Shaping a nanobody against an archaeal HypC/HybG/HupF chaperone

A lone glutamate stands out in the binding site, the only acidic residue on a surface made largely of strands rich in valine and alanine. The surface belongs to the target, an archaeal hydrogenase formation chaperone of the HypC/HybG/HupF family, and the binder is a nanobody of 114 residues. All structures and outcomes described here are computed predictions, and none comes from an experiment.

The target sequence is: MCLGIPARVVAVRGKQAVLDLRGREVVADASAVSVSPGDYVLAYSGLIVQVLSREEAEETLALLDQVERAAPVTQ

The starting nanobody is: DVQLQESGGGLVQAGGSLRLSCAASGSTIADFVAGWWRQAPGKEREFVARIVWGDNIKLADSVKGRFTISIDSAENTLALQMNRLKPEDTAVYYCFANLWGEYWGQGTQVTVSS

In silico complex, binder last:
């Protein structure tokens, strides 16, 4: 039971992007998938592998918020 | 293994200035999303500023116009210039660097007296 956690693309430069991953900004490799600021993505081990629709991302984030409120965890 | 060491904290009068430094070892700080969070007594951590790629900067609204963040590539250090300090800036300031993992310094106390 492993949900992909959507991250929002904050900025893009060349083959790198800055992602907002549940409030934490990280640098990720954007060489495999074309991305733009505002996109929602899935990344594994620092590599962006998929662009999500807004609907997919919002549904997943809402579900994760419900889980987090019931059993809060550190980031 | 990345290690971060803050310095430059202290006691200062309101209206004064301090410059915080964060020395990085084990990696090049410019490759990370690097920045500062702060935590005042009894409050949650609060974002202050971050820089990525040496020139993409984000500042919290509460510090815009007063704080400047920069990287010194030659010294592999992150700096936070804090001007026009207010008592509400009193907090422990933590340096951070994020790639896919998170790295944090131990914190440096900044106290602004009225």
């Amino acid at each position: 039971m492993c949900l992909g956690i959507p991250a929002r693309v904050v900025a893009v430069r060349g083959k790198q992007a800055v992602l907002d991953l549940r409030g934490r900004e990280v640098v990720a490799d954007a060489s495999a998938v074309s991305v733009s600021p505002g996109d929602y993505v899935l990344a594994y081990s620092g590599l962006i592998v998929q662009v999500l629709s807004r609907e997919e991302a919002e549904e997943t984030l809402a579900l994760l918020d419900q889980v987090e409120r019931a059993a809060p965890v550190t980031q | 293994d990345v290690q971060l060491q803050e310095s430059g904290g202290g006691l200062v009068q309101a209206g004064g200035s301090l410059r915080l430094s964060c020395a990085a070892s084990g990696s090049t700080i410019a490759d990370f999303v690097a920045g500062w969070w702060r935590q005042a007594p009894g409050k949650e951590r609060e974002f202050v500023a971050r820089i990525v790629w040496g020139d993409n900067i984000k500042l919290a609204d509460s510090v815009k116009g007063r704080f400047t963040i920069s990287i010194d590539s030659a010294e592999n250090t992150l700096a936070l210039q804090m001007n026009r300090l207010k008592p509400e800036d009193t907090a422990v300031y933590y340096c951070f660097a994020n790639l896919w993992g998170e790295y944090w310094g131990q914190g440096t106390q900044v106290t602004v007296s009225s």

Residues are numbered sequentially along each chain, not by an antibody scheme. In the starting model, the glutamate, target E25, forms salt bridges with binder R50 and K58 in CDR2. From the same loop, V52 rests on target V18, W53 lies across target A11 to R13 and Q16 to V18, and D55 pairs with target R13. In CDR1, V33 meets target E25 and V26. In CDR3, N98 hydrogen-bonds to the backbone of target E25, L99 leans on target V27, W100 covers target L21, V26, A43, S45 and G46, and E102 pairs with target R24. Each round makes one or more replacements in the running best, which is at first this starting nanobody.

Round 1 tests F32Y, and its predicted affinity is similar to that of the running best. This CDR1 residue only grazes target V27, whether it is phenylalanine or tyrosine. The added hydroxyl appears to find no partner, and F32 stays.

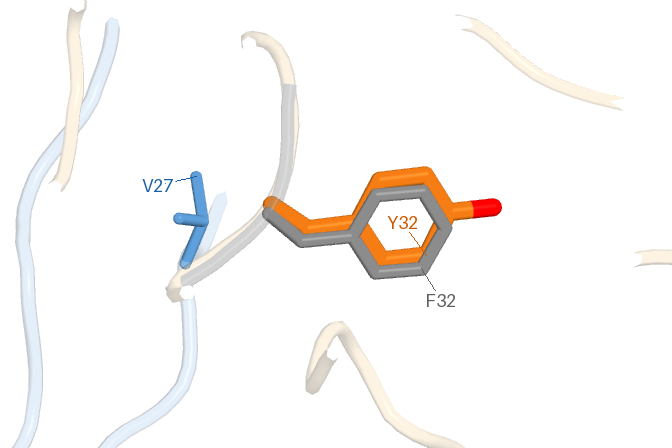
F32Y is shown beside target V27, with the old side chain in gray, the new one in orange and target residues in blue. Throughout, dashed lines are the polar contacts of just the one model drawn; the text follows the consensus of the predictions, so the two can differ.

In round 2, V52I is predicted to be affinity-lowering. Valine sits against target V18, whereas the isoleucine variant cannot be placed on the target with confidence. There are thus no new contacts to explain the loss, and the replacement is dropped.

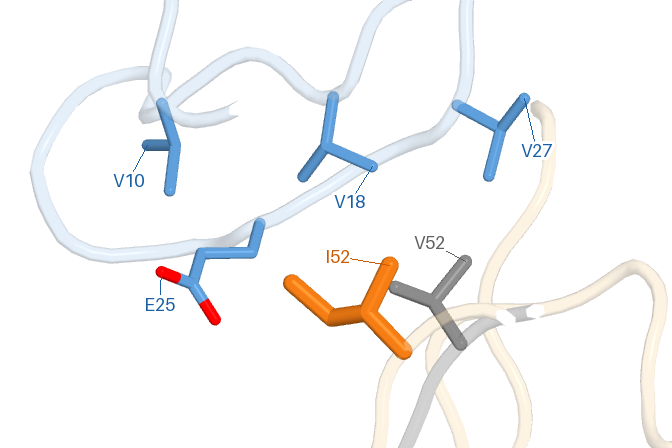
V52I is shown with target V10, V18, E25 and V27.

Round 3 alters the binder by F32M+V52F, and its modelled grip on the target tightens. Methionine at position 32 remains at the fringe of target V27, while phenylalanine at 52 keeps the contact with target V18 and also reaches A11. Wider coverage of this nonpolar patch is a plausible source of the gain, although neither replacement is tested alone. Both are carried forward.

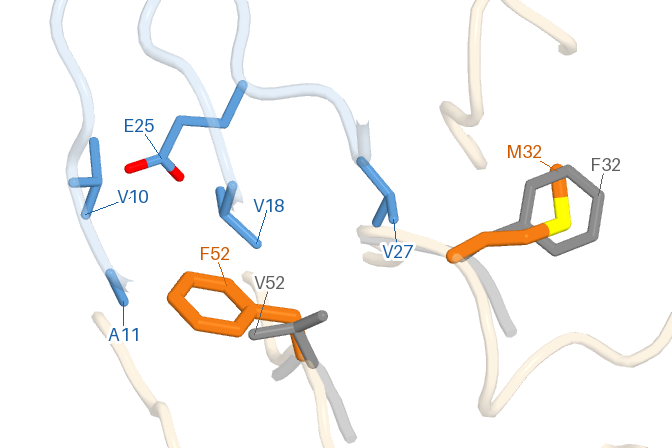
F32M+V52F is shown with target V10, A11, V18, E25 and V27.

In round 4, there is reason to expect that E102Q makes binding stronger. In the running best, binder E102 lies against target R24 without the salt bridge seen at the start, and glutamine keeps that packing. Elsewhere, the backbone of binder W100 gains a hydrogen bond to target R24, while binder D55 loses its salt bridge with target R13. A neutral amide may leave the arginine freer to engage the loop backbone, so an opposite charge is not automatically the best neighbor. Q102 joins the running best.

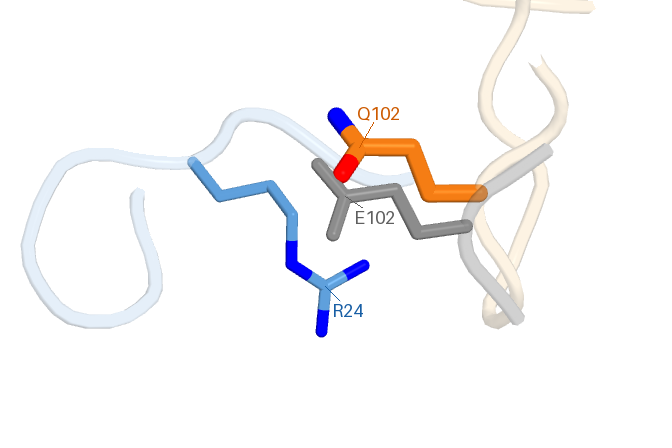
E102Q is shown beside target R24.

With L99R in round 5, predicted binding holds steady. Arginine gives up leucine's packing against target V27 but retains the hydrogen bond between the two backbones. This suggests that the main chain matters more here than a hydrophobic side chain. The running best is unchanged.

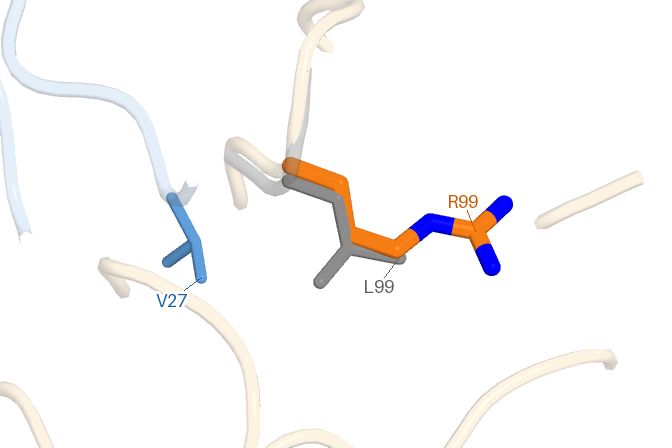
L99R is shown beside target V27.

Round 6 tests D31M+N98S, whose predicted affinity is far lower than that of the running best. Beforehand, binder D31 only brushes target R13 and V27, while binder N98 bonds to the backbone of target E25 and rests against V26. The variant has no reliable pose. Serine may be too short to make asparagine's bond, but the loss cannot be assigned to either replacement, and both are discarded.

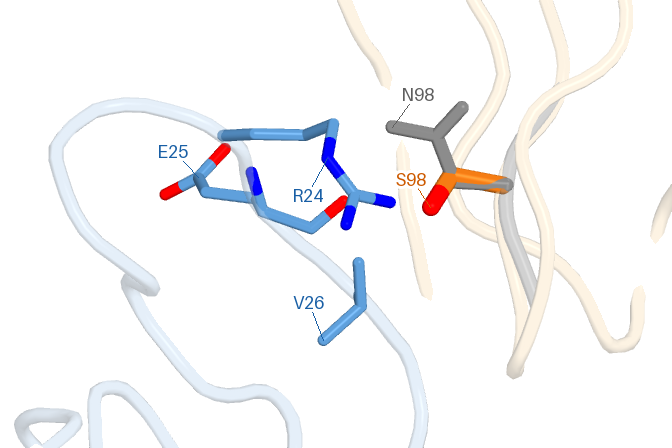
N98S is shown near target R24, E25 and V26, with the variant laid onto the earlier design's pose.

In round 7, W53H is predicted to be strongly affinity-lowering. The tryptophan spans target A11, V12, R13, Q16, A17 and V18, and with histidine no convincing complex emerges. A smaller, more polar ring probably cannot cover both stretches of strand as the indole does. W53 is retained.

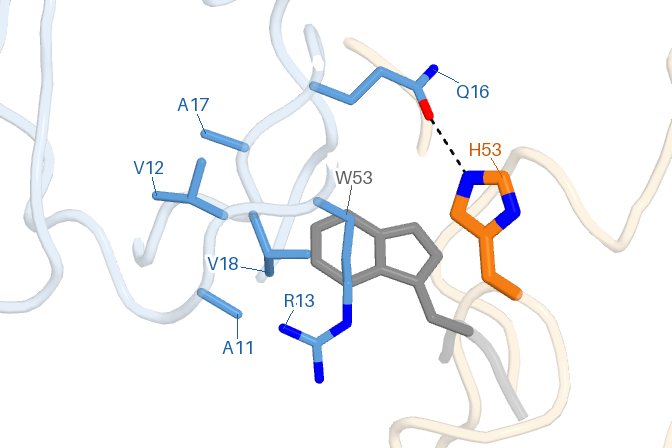
W53H is shown with target A11 to R13 and Q16 to V18.

Round 8 alters the binder by W53Y+W100R, and its computed grip loosens greatly. The pair removes both the indole lying across the strands and the one covering the patch around target L21, V26 and A43, and the variant's position becomes uncertain. Tyrosine offers less surface, and arginine brings charge to a mostly nonpolar region. Either could be harmful, and neither is kept.

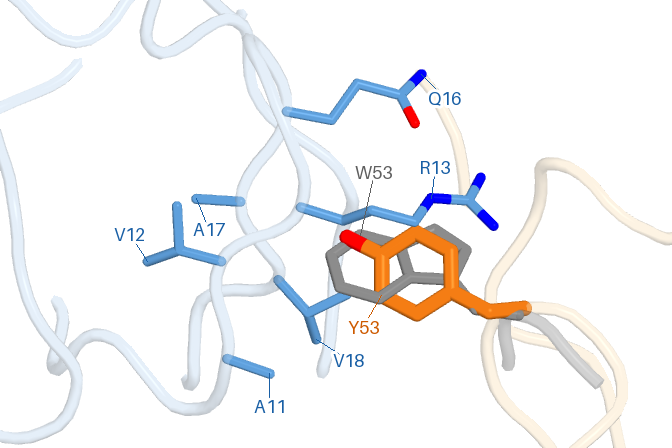
W53Y is shown near target A11 to R13 and Q16 to V18, with the variant overlaid on the earlier design's pose.

In round 9, N98G is expected to make binding much weaker. Glycine has no side chain to reach the backbone of target E25 or to lean on V26, and it may also make CDR3 more flexible. No dependable pose is available to separate these effects. Because this replacement comes alone, it points directly to the value of N98, which stays.

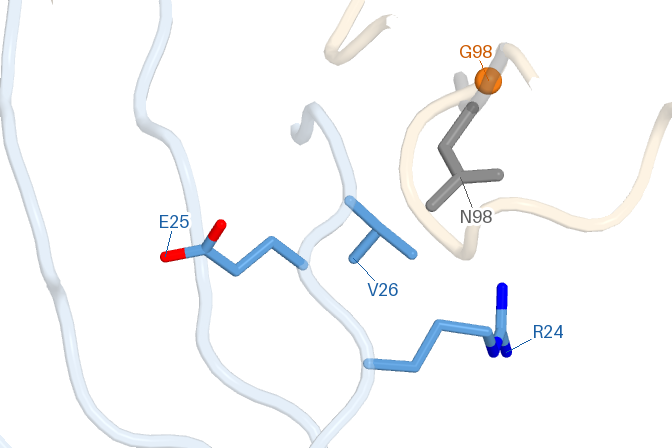
N98G is shown near target R24, E25 and V26, with the variant superimposed on the earlier design's pose.

With F52L in round 10, predicted binding weakens sharply. In the running best, the phenylalanine touches target V10, A11 and V18, whereas leucine reaches only V18. Binder W53 also loses contact with target A17 and binder W100 loses its backbone bond to target R24, although binder D55 regains its salt bridge with target R13. Hydrophobicity alone seems insufficient without the ring's reach and flat shape, and F52 remains.

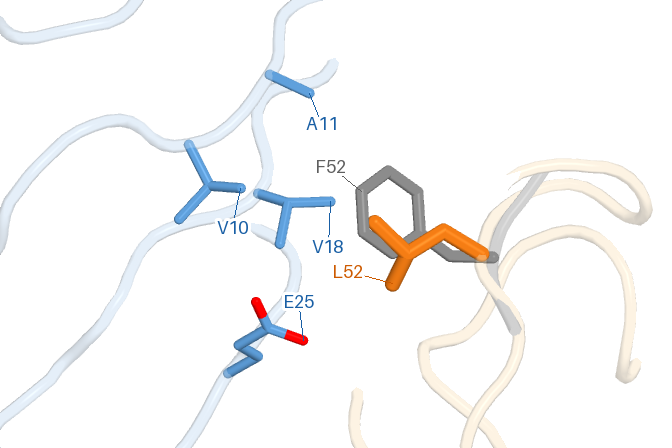
F52L is shown with target V10, A11, V18 and E25.

Round 11 tests F52W, and predicted affinity falls far below that of the running best. The fit of phenylalanine over target V10, A11 and V18 gives way to a complex that cannot be modelled confidently. The indole may be too bulky next to binder W53, which would mean that the patch has an upper size limit. The replacement is rejected.

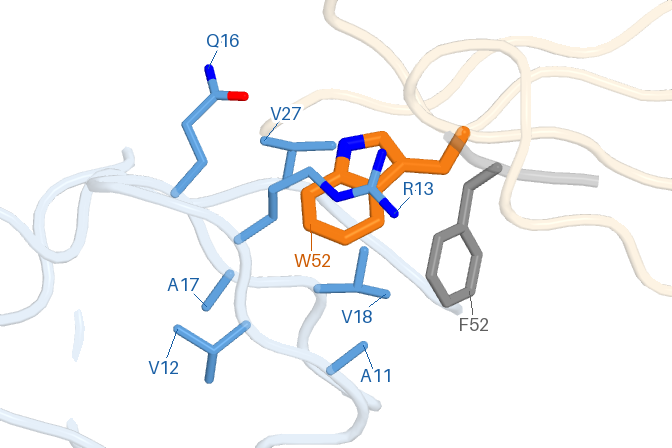
F52W is shown with target A11 to R13, Q16 to V18 and V27.

In round 12, D31Y+N98S is classed as strongly affinity-lowering in the prediction. It removes the aspartate near target R13 and the asparagine that bonds to target E25, and no trustworthy pose results. This agrees with the sensitivity of binder position 98 to glycine, but position 31 may contribute too. Neither replacement is adopted.

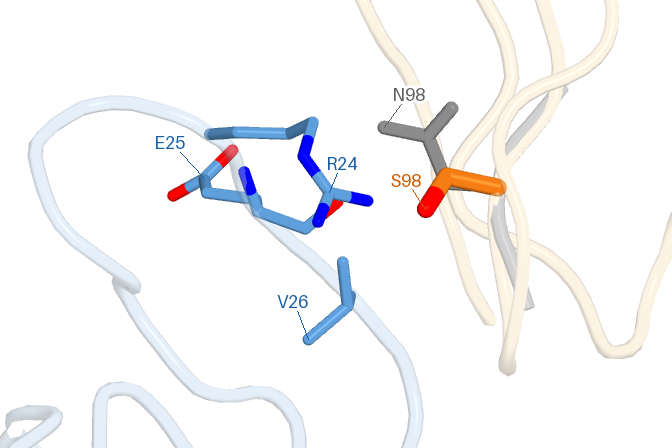
N98S, from D31Y+N98S, is shown near target R24, E25 and V26 on the earlier design's pose.

Round 13 alters the binder by D31N, and its modelled grip is greatly loosened. The aspartate's marginal contacts with target R13 and V27 do not explain so large an effect, and the variant has no clear placement. Since asparagine keeps the shape but removes the charge, attraction to target R13 is one possible factor. D31 stays, and the result cautions against blaming N98S alone in the earlier pairs.

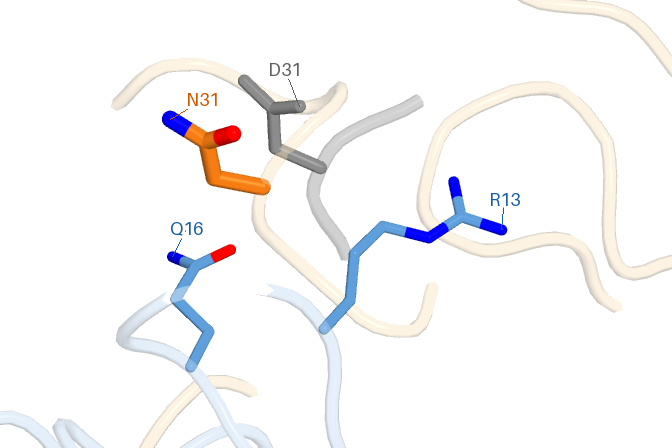
D31N is shown with target R13 and Q16.

In round 14, there is reason to expect that L99N makes binding stronger. Asparagine keeps the backbone hydrogen bond with target V27 but gives up leucine's packing there, and the bond from binder W100 to target R24 disappears. These contacts do not account for the gain. Asparagine tolerates a wide range of backbone shapes and may simply suit the loop better. N99 is carried forward.

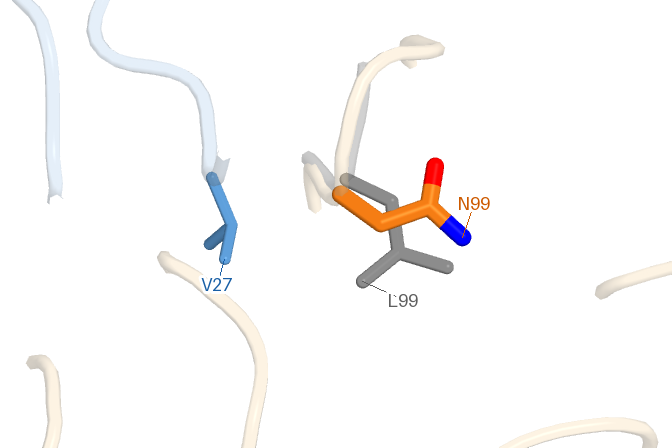
L99N is shown beside target V27.

With D31E in round 15, computed binding holds about steady. In the new running best, binder D31 forms a salt bridge with target R13, whereas glutamate only skims target Q16 and V27. That particular bridge therefore seems dispensable. Taken with D31N, the result suggests that negative charge matters more here than an exact pairing. The running best keeps D31.

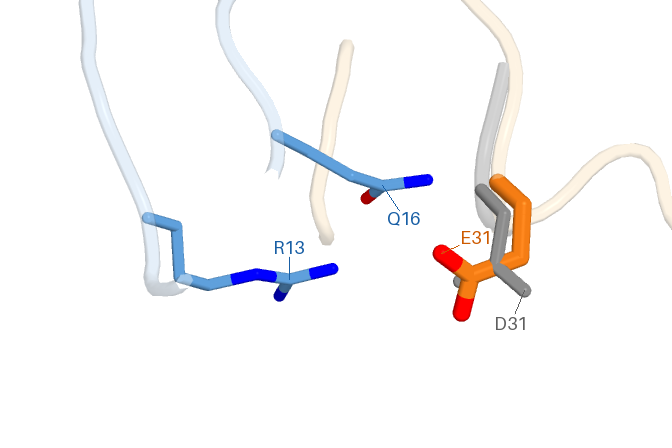
D31E is shown with target R13 and Q16.

Round 16 tests N99V, whose predicted affinity is far lower than that of the running best. The backbone bond with target V27 is lost, leaving valine in only glancing contact with target V26 and V27. Binder W100 also parts from target A28 and binder Q102 from target R24, though binder V33 gains packing on target V26. Valine branches at its beta carbon, right beside the main chain, and may push the loop out of alignment. N99 stays.

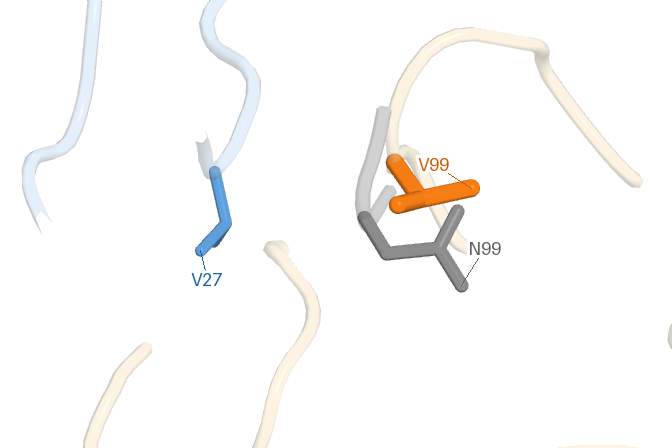
N99V is shown beside target V27.

In round 17, N99I is predicted to be strongly affinity-lowering. Isoleucine also loses the bond with target V27 and scarcely meets target V26, against which binder V33 again packs. Leucine, arginine and asparagine all preserve the backbone bond, and none is beta-branched. Because leucine and isoleucine are isomers, shape is a likelier cause than hydrophobicity. The replacement is set aside.

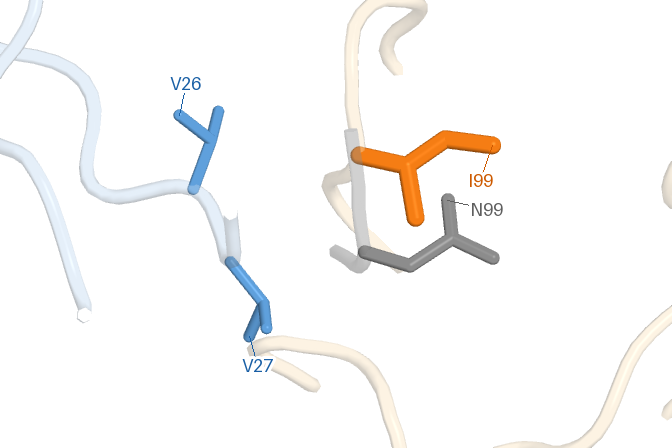
N99I is shown with target V26 and V27.

Round 18 alters the binder by F52H, and its predicted grip becomes much looser. Histidine keeps contact with target V18 and adds a hydrogen bond to target E25, but it no longer covers V10 and A11. The new polar bond apparently cannot repay the lost nonpolar packing, so F52 is kept.

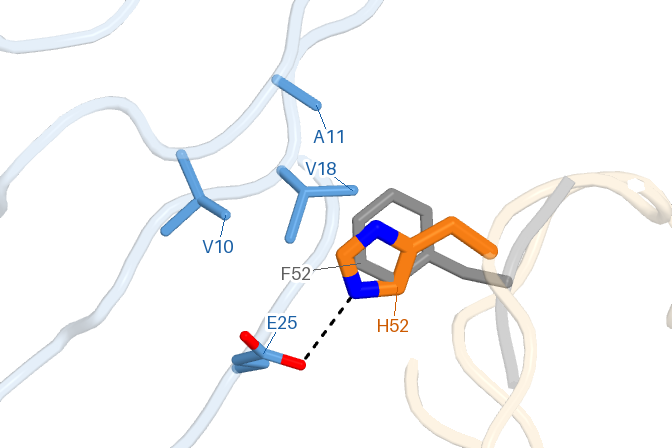
F52H is shown with target V10, A11, V18 and E25.

In round 19, R50P+N99Q is expected to make binding much weaker. In the running best, binder R50 pairs with target E25 and binder N99 bonds through its backbone to target V27, but the variant cannot be positioned reliably. Proline removes the charge and may distort the binder's own strand. The effect of glutamine is not isolated, however, and both replacements are dropped.

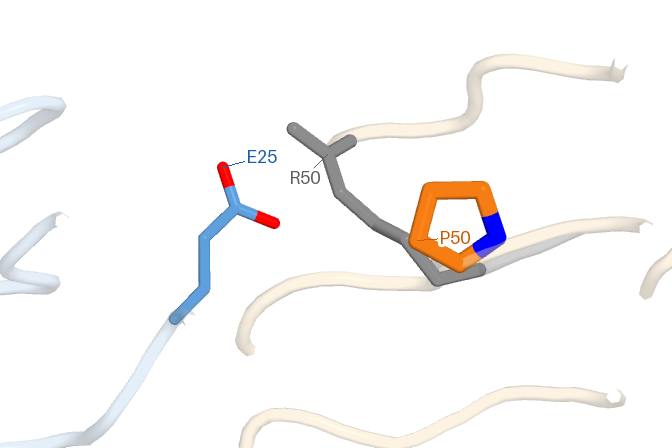
R50P is shown near target E25, with the variant laid onto the earlier design's pose.

The best design overall is the one reached in round 14, carrying F32M+V52F+L99N+E102Q. It is predicted to bind far better than the starting nanobody, and its interface is modelled with confidence.

Its sequence is: DVQLQESGGGLVQAGGSLRLSCAASGSTIADMVAGWWRQAPGKEREFVARIFWGDNIKLADSVKGRFTISIDSAENTLALQMNRLKPEDTAVYYCFANNWGQYWGQGTQVTVSS

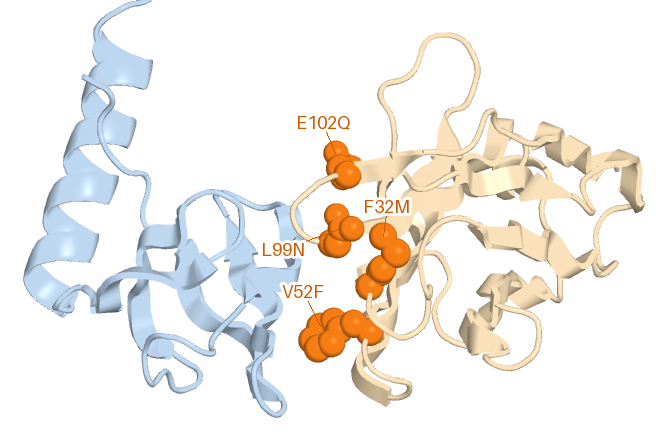
The whole final complex is shown with the target in pale blue, the binder in pale orange and the side chains that differ from the start as orange spheres.

The predictions favor a binder that covers this target's nonpolar strands with well-fitted aromatic rings. Binder position 52 does best with phenylalanine over target V10, A11 and V18, while leucine, histidine and tryptophan all fare far worse. Position 53 favors tryptophan across the neighboring strand surface. Binder W100 covers a second patch around target L21, V26, A28 and A43, and binder R50 pairs with target E25. Both look worth preserving, although each is replaced only as part of a pair.

Around these contacts, the predictions favor hydrogen bonds to the target's backbone, from the asparagine at binder position 98 to target E25 and from the main chain at 99 to target V27. Asparagine is the best residue tried at 99. An acidic side chain is preferred at binder position 31, and neutral glutamine is preferred to glutamate at 102, while position 32 appears tolerant. The changes to avoid are shrinking the ring at 53, altering the size or polarity of the ring at 52, neutralizing 31, removing the amide at 98 and placing a beta-branched residue at 99.